# Design review: a nanobody against a Streptomyces acyl carrier protein

The target is an acyl carrier protein from Streptomyces: MTVSSEVPATGVRESVKEAVAQVLEREGVDPAVDLFDQGVTSLAFIRIVAQLNEKYGVKLDVTELEDASIDSLAALVDAETGGKDRLTQKGAR

The starting binder is a nanobody (VHH): QLQLVESGGGLVQAGGSMRLSCAASRNIRLYDMGWHRQAPGKQRELVAKITEGGTDYADSVKGRFTISRDNTKNTVYLQMNSLKVEDTAVYYCAAEDIVSGEDYWGQGTQVTVSS

Computed backbone of the complex, before any changes:
Amino acid sequence: MTVSSEVPATGVRESVKEAVAQVLEREGVDPAVDLFDQGVTSLAFIRIVAQLNEKYGVKLDVTELEDASIDSLAALVDAETGGKDRLTQKGAR
Amino acid sequence: QLQLVESGGGLVQAGGSMRLSCAASRNIRLYDMGWHRQAPGKQRELVAKITEGGTDYADSVKGRFTISRDNTKNTVYLQMNSLKVEDTAVYYCAAEDIVSGEDYWGQGTQVTVSS
Repeated sequence: MTVSSEVPATGVRESVKEAVAQVLEREGVDPAVDLFDQGVTSLAFIRIVAQLNEKYGVKLDVTELEDASIDSLAALVDAETGGKDRLTQKGAR
Repeated sequence: QLQLVESGGGLVQAGGSMRLSCAASRNIRLYDMGWHRQAPGKQRELVAKITEGGTDYADSVKGRFTISRDNTKNTVYLQMNSLKVEDTAVYYCAAEDIVSGEDYWGQGTQVTVSS
């Protein structure tokens, strides 16, 4: 399945899951399923991307996404950061 | 990059119907999708737009044209009914990235309505 073909750097996938959960104020979002198929609005998606951009200091190019799943977003973050967790990200991870 | 390929254009008699398709290379849920047209000697104009909030149409096509999408096929459609000679134009599929606002355009498909 295309959803599980990529494993981003340690912590990135969990950070994306946290951003999604925080914006949606819920848990149980399937990381392999497109967020728009799980009730996510365009505004919520924009907010999720904005949180990831701030956390990682990047500008995610969502035109590179084949779908809008957590797994795909994590892979995109990993590609934009070179696959490493930044040392200055609060250090708590 | 997002690629948009229009199809379905051609010749049709006035009063007839035609359906245009726009196949996108990426998840169309990431874009506000639309159709524009450019008639000879005129400026390009918005015909129809489909967003999460609904659809919007130019006054000249309301009640005759319907925009729709199939997210599983990454395809947007324009159903054109009760066609008039003044609907003759090149029809362009357009997409606006919901995050960046960047616009993408297809190469267009010719629709010719004969009387």

Residues are numbered sequentially along each chain, not by an antibody numbering scheme. All structures and effects on binding described here are computed, not measured.

The site spans helices and loops of the target. It has a hydrophobic surface made of F36, F45, I46, V49, V62 and L65, along with the hydroxyl-bearing T41, S42 and T63 and several acidic residues, including D34 and D37.

In the starting model, the binder's CDR1 lies against the target's D34, F36, D37, F45, T63 and L65. CDR2 meets target T41 and S42, while CDR3 reaches S42, F45, V49, V62 and T63. Each mutant is made from the best design so far, called the baseline, and is compared with it.

## 1. D to V at position 97

D97, in the binder's CDR3, sits close to the target's D61, which is also negatively charged. With valine here the design ranks higher, and it becomes the baseline.

V97 rests against target T63. The mutation probably relieves repulsion between the acidic side chains, and it also supplies a small nonpolar surface suited to a threonine neighbor. This mutant alone cannot separate those effects.

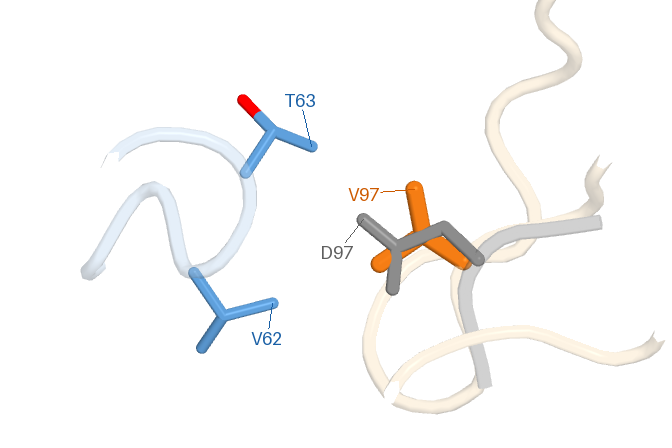
D to V at binder position 97 near target V62 and T63, with the old side chain in gray, the new one in orange and the target's residues in blue. The close-ups each come from a single predicted structure, whose polar contacts are dashed; the discussion ignores those that don't recur across predictions.

## 2. R to K at position 29

In the baseline, R29 of CDR1 lies against target F36, hydrogen bonds to its backbone and forms a salt bridge with target D37. The lysine mutant ranks about the same, so the baseline keeps arginine.

K29 still touches F36 but makes neither polar interaction, and the binder's R26 loses its hydrogen bond to the backbone of target T63. Arginine's particular bonds therefore seem dispensable when another long, positively charged side chain covers this acidic edge of the site.

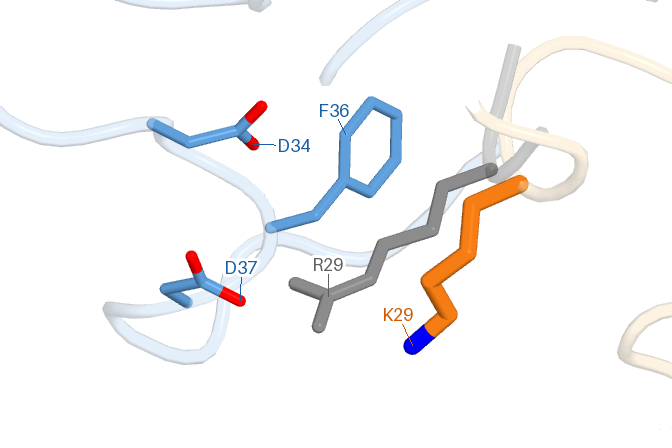
R to K at binder position 29, shown with target D34, F36 and D37.

## 3. I to V at position 98

The binder's I98, in CDR3, contacts S42 and I46 on a target helix. Shortening it to valine is expected to reduce affinity, and the mutation is not kept.

V98 holds on to I46 but no longer reaches S42. Valine has the same branching as isoleucine and is one carbon smaller, so the likely cost is a less completely filled space against the helix.

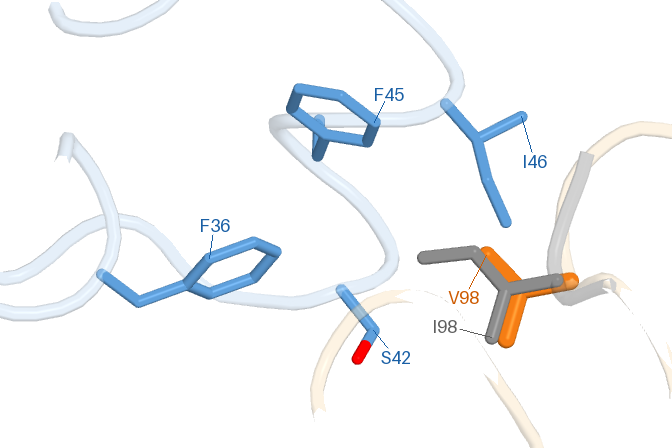
I to V at binder position 98, beside target F36, S42, F45 and I46.

## 4. D to N at position 56 and I to F at position 98

D56 in CDR2 has no consistent contact with the target, whereas I98 touches target S42 and I46. This double mutant is predicted to bind more weakly than the baseline, which stays in place.

N56 also finds no stable partner. F98 keeps S42 and I46 and extends to target F36 and F45, but the binder's V97 loses touch with target T63. The ring may gain its contacts by displacing its own loop, although the effect of N56 is not tested separately. Touching more of the target does not guarantee a higher rank.

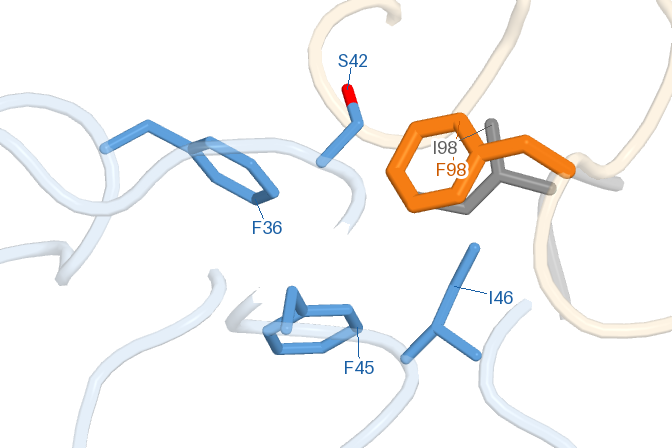
I to F at binder position 98, with target F36, S42, F45 and I46.

## 5. V to N at position 97

V97 lies against target T63, and asparagine replaces it with a polar but uncharged side chain. The ranking is essentially unchanged, and valine stays.

N97 only grazes target V62 and T63, and the binder's Y31 loses its contact with T63. Asparagine closely resembles the original aspartate in shape, yet it does about as well as valine. This suggests that the gain in mutant 1 owes more to removing the negative charge than to adding a hydrophobic contact.

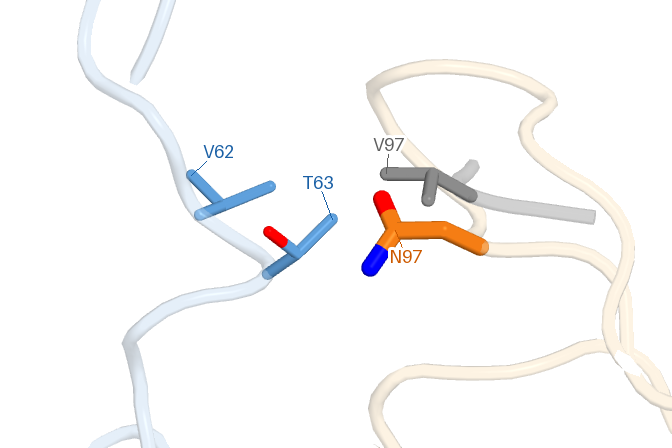
V to N at binder position 97, next to target V62 and T63.

## 6. R to T at position 29

Threonine takes the place of the CDR1 arginine that engages target F36 and D37. The mutation is expected to hurt and is left behind.

T29 makes only glancing contact with target D34 and F36, with no salt bridge or backbone hydrogen bond. Lysine gives up those bonds without a clear penalty, so the likelier problem is that threonine is too short to cover F36 and carry a polar group toward the nearby acids.

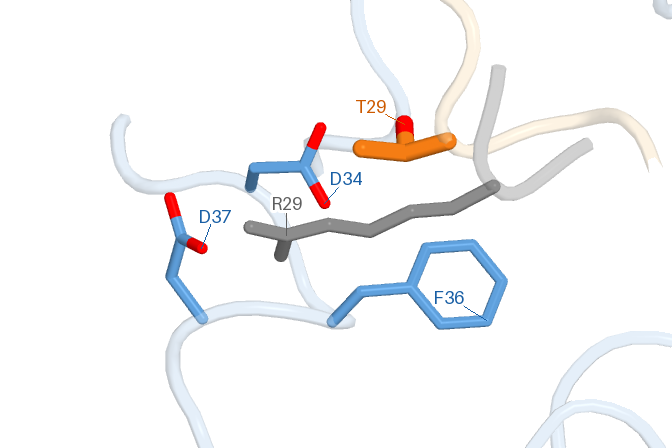
R to T at binder position 29, with target D34, F36 and D37.

## 7. L to F at position 30 and V to F at position 99

Both binder residues sit on the hydrophobic surface: L30 of CDR1 against target F36, F45 and L65, and V99 of CDR3 against F45, V49 and V62. The mutant ranks far lower, and neither mutation is carried forward.

The prediction gives no reliable placement for this binder, so there are no new contacts to read. Larger rings converging on F45 could plausibly crowd the center of the interface, but the loss cannot be assigned to either mutation alone.

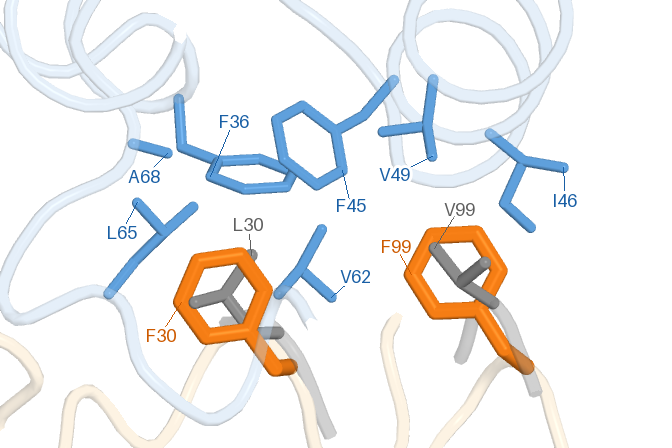
L to F at binder position 30 and V to F at position 99, among target F36, F45, I46, V49, V62, L65 and A68.

## 8. Y to P at position 104

Y104, at the end of the binder's CDR3, leans on target T63. Proline here is expected to reduce affinity sharply, and tyrosine is retained.

The modelled complex is too uncertain to interpret in detail. Proline removes the aromatic ring, restricts the backbone and has no amide hydrogen to donate. It may therefore disturb the shape of CDR3 as well as removing the local contact.

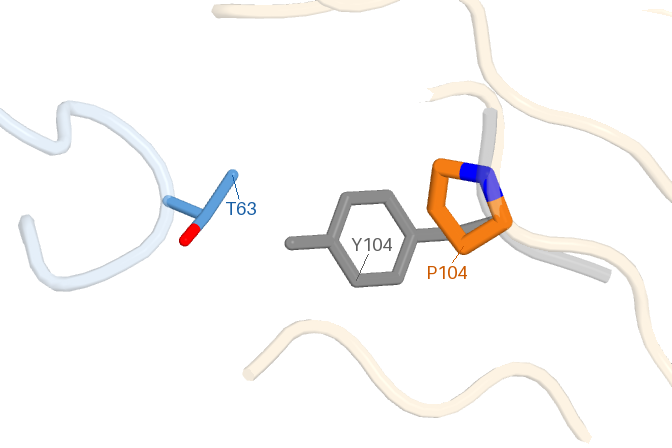
Y to P at binder position 104, beside target T63.

## 9. V to M at position 99

The binder's V99 fits against target F45, V49 and V62. With the longer, more flexible methionine, the design is predicted to bind more weakly, so the baseline stands.

M99 keeps V49 and V62 but trades F45 for I46. In CDR1, R26 and R29 lose their hydrogen bonds to the backbones of target T63 and F36, respectively. These changes in another loop suggest that the extra length shifts how the whole binder sits.

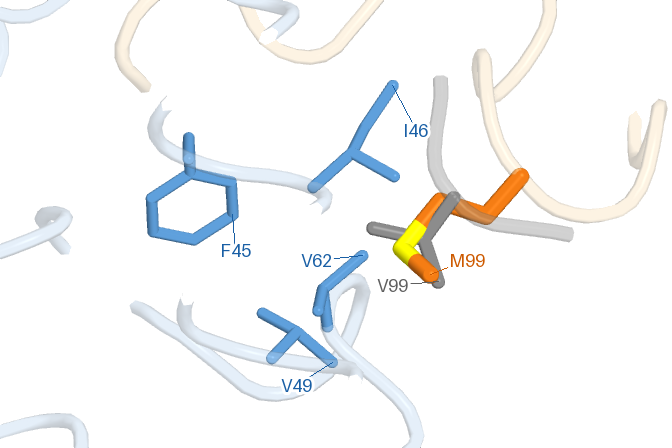
V to M at binder position 99, with target F45, I46, V49 and V62.

## 10. R to L at position 29 and L to W at position 30

These CDR1 neighbors share target F36, with R29 also pairing with D37 and L30 also touching F45 and L65. Together the mutations are expected to hurt badly, and both are dropped.

No dependable binding arrangement emerges. Tryptophan may be too bulky for the space that L30 occupies, while leucine at position 29 removes a charge that complements the target. This mutant does not show how the loss divides between them.

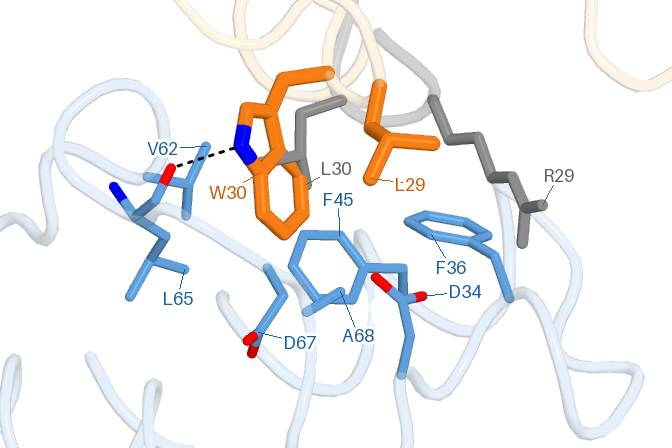
R to L at binder position 29 and L to W at position 30, among target D34, F36, F45, V62, L65, D67 and A68.

## 11. R to I at position 29

Here the arginine that contacts target F36 and D37 becomes isoleucine. The design ranks far below the baseline and is not adopted.

Its position on the target is uncertain, so contacts cannot explain the size of the drop. Isoleucine lacks a polar end and, like threonine, branches next to the backbone. That combination may suit neither the loop nor its acidic surroundings.

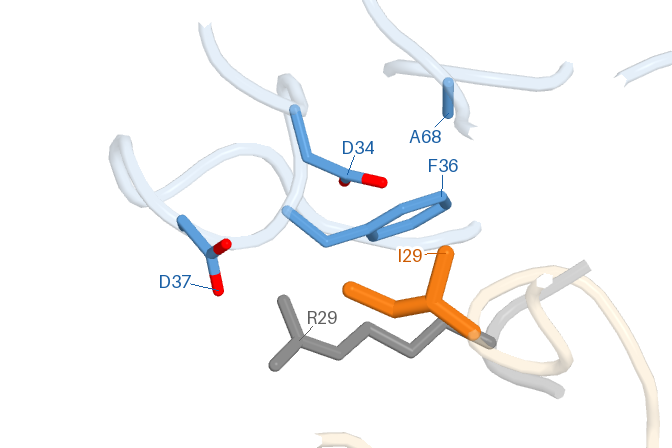
R to I at binder position 29, with the mutant laid onto the baseline's pose near target D34, F36, D37 and A68.

## 12. R to Y at position 29

Tyrosine puts a hydroxyl-tipped ring where R29 meets target F36 and D37. This mutant ranks roughly level with the baseline, and arginine remains.

Y29 lies across target D34, F36 and D37 and hydrogen bonds to D37. The binder also gains hydrogen bonds to the target backbone, from R26 to E64 and L65 and from N27 to E66, without a clear net benefit. A positive charge thus appears optional at position 29. What arginine, lysine and tyrosine share is a long reach and a polar tip.

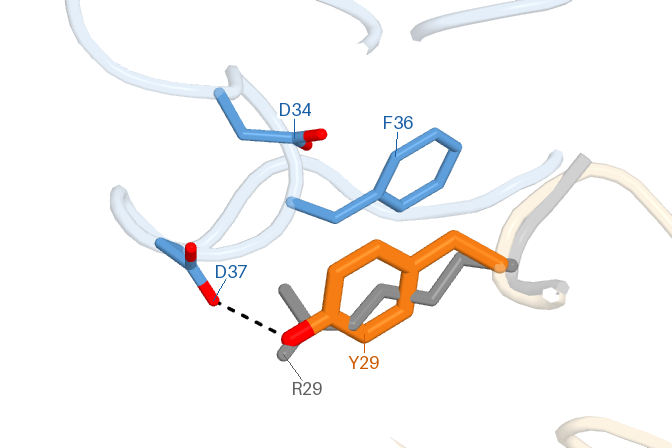
R to Y at binder position 29, alongside target D34, F36 and D37.

## 13. R to L at position 29

Leucine now replaces R29, the partner of target F36 and D37, with no accompanying mutation. Predicted binding is weaker, and the baseline is unchanged.

L29 touches F36 but offers nothing to D37, and the binder's L30 loses contact with target L65. Nonpolar contact with F36 is apparently not enough. The drop is smaller than in mutant 10, which implies that W30 adds a penalty of its own in that pair.

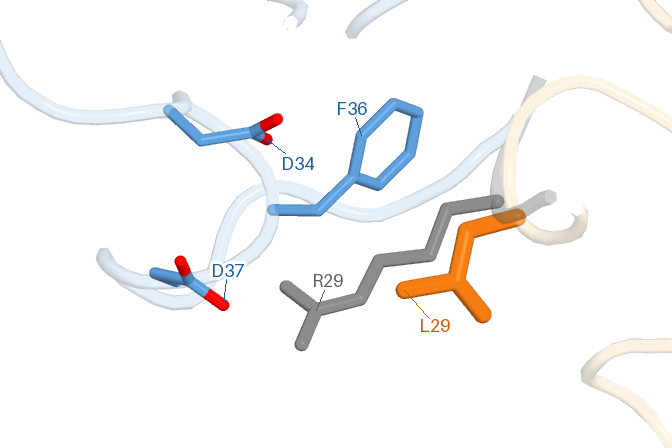
R to L at binder position 29, near target D34, F36 and D37.

## 14. E to D at position 52 and E to R at position 96

E52 in CDR2 touches target T41 and S42 and hydrogen bonds to the side chain and backbone of S42. E96 in CDR3 has no lasting target contact. The pair of mutations is expected to enhance affinity, and both join V97 in the new baseline.

D52 keeps the S42 contact and the backbone hydrogen bond, but gives up T41 and the bond to the serine side chain. R96 has no regular partner either, so the contacts do not explain the gain. The shorter acid may fit more easily, or the charge reversal at position 96 may favor approach to an acidic target. Neither mutation can be credited alone.

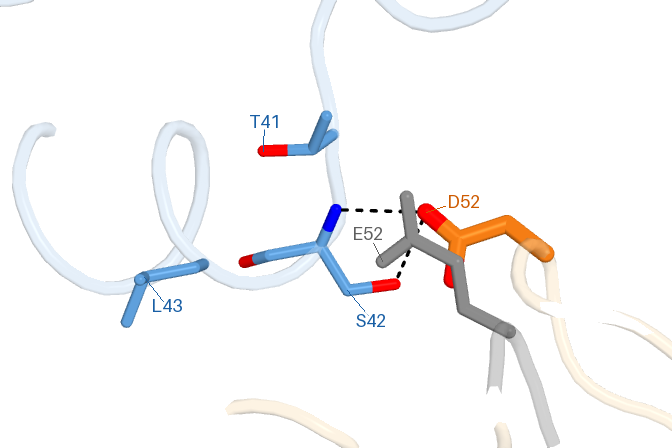
E to D at binder position 52, with target T41, S42 and L43.

## 15. V to S at position 97

V97 still rests on target T63 in the new baseline. Changing it to serine lowers the rank, so valine is kept.

S97 merely brushes target V62 and leaves T63 uncovered at this position. Since asparagine is tolerated with little contact, polarity alone is an unlikely cause. Serine may be too small to fill the space or support the loop, though the asparagine comparison comes from an earlier baseline.

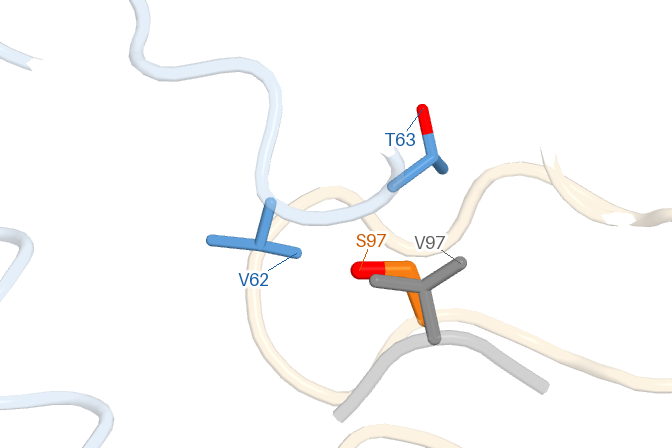
V to S at binder position 97, near target V62 and T63.

## 16. V to Y at position 99

Tyrosine replaces the compact CDR3 valine that contacts target F45, V49 and V62. The mutation is expected to reduce affinity and is not carried forward.

Y99 keeps V49, reaches target I46 and A50, and hydrogen bonds to N53, but it leaves F45 and V62. The ring seems too large for valine's niche and lies farther along the helix. As with methionine, a bigger side chain loses F45, and its new contacts apparently fail to compensate.

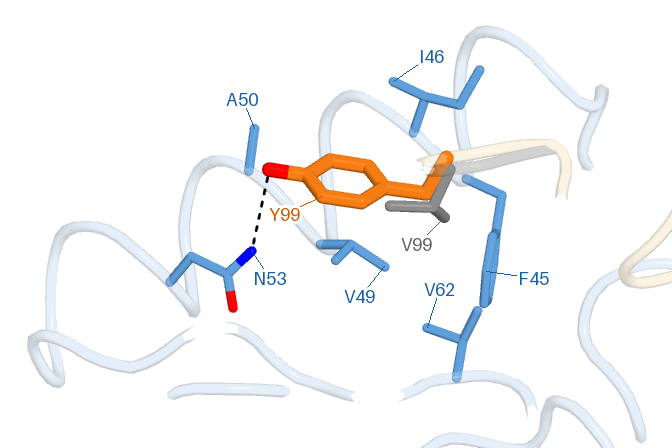
V to Y at binder position 99, among target F45, I46, V49, A50, N53 and V62.

## 17. R to L at position 29

This mutation is now made on the baseline containing D52 and R96, where R29 touches target F36 and forms a salt bridge with D37. The mutant ranks lower, and arginine stays.

L29 retains only the F36 contact. The agreement with mutant 13 supports the inference that this position prefers a long side chain with a polar end in either background.

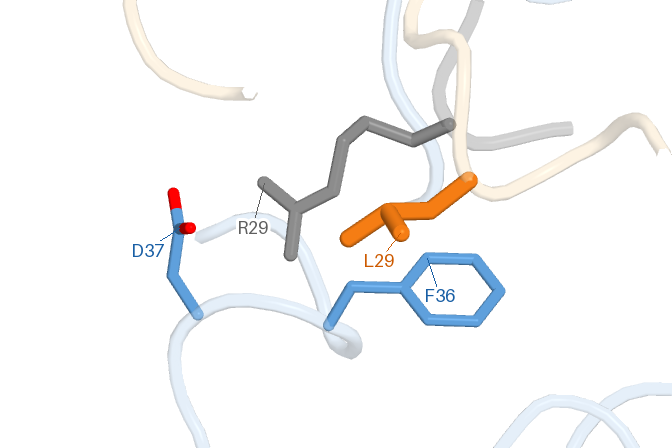
R to L at binder position 29, beside target F36 and D37.

## 18. Y to F at position 31

Y31 in CDR1 lies against target T63, and phenylalanine removes only its hydroxyl. The mutant is predicted to bind more tightly and becomes the baseline.

F31 touches T63 just as tyrosine does, so the contacts offer no clear reason. One possibility is that the hydroxyl is partly shielded from water without gaining a hydrogen bond to the target, a cost that phenylalanine avoids.

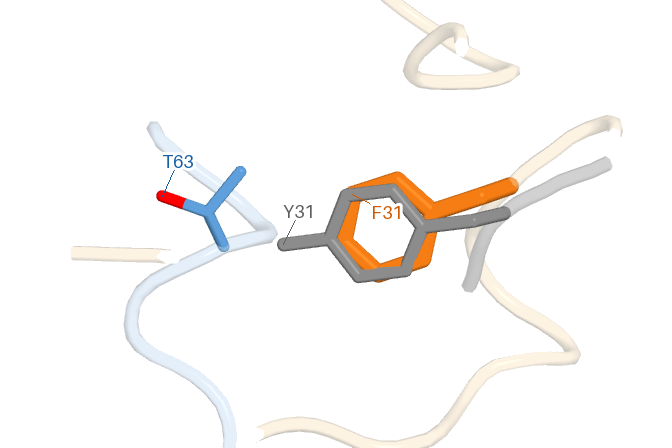
Y to F at binder position 31, next to target T63.

## The final design

The best design overall is mutant 18: QLQLVESGGGLVQAGGSMRLSCAASRNIRLFDMGWHRQAPGKQRELVAKITDGGTDYADSVKGRFTISRDNTKNTVYLQMNSLKVEDTAVYYCAARVIVSGEDYWGQGTQVTVSS

It carries Y to F at position 31, E to D at position 52, E to R at position 96 and D to V at position 97. It ranks far higher than the start, and its interface is predicted with moderate confidence.

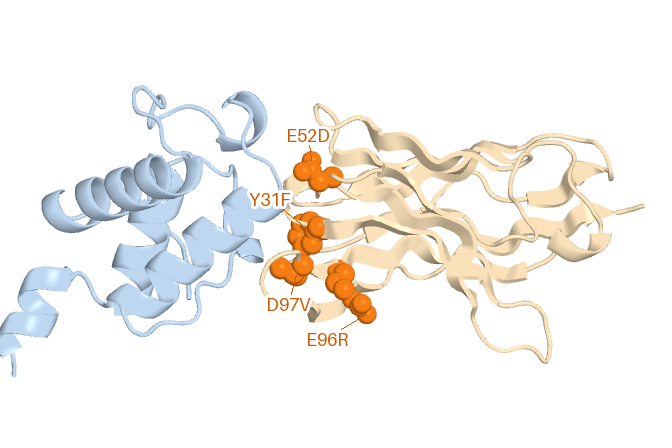
The whole final complex, with the target in pale blue, the binder in pale orange and the side chains that differ from the start as orange spheres.

## What this target wants from a binder

The predictions favor an aliphatic center of closely matched size: binder L30 on target F36 and F45, I98 on S42 and I46, and V99 on F45, V49 and V62. Around target T63 they favor the binder's F31 and Y104, with an uncharged residue of about valine's size at position 97.

At the acidic edge, binder position 29 does best with a long, polar-tipped side chain that covers target F36. Arginine, lysine and tyrosine rank alike there. D52, which hydrogen bonds to the backbone of target S42, is favored as a pair with R96. The final model also has hydrogen bonds from binder Q1, R26 and N27 to target E64, T63 and D34, respectively, but those binder positions are untested.

The predictions argue against aspartate or serine at position 97, valine at 98, larger residues at 99, proline at 104, and threonine, leucine or isoleucine at 29. Aromatic rings at positions 30 and 98 also look unfavorable, although that evidence comes only from double mutants.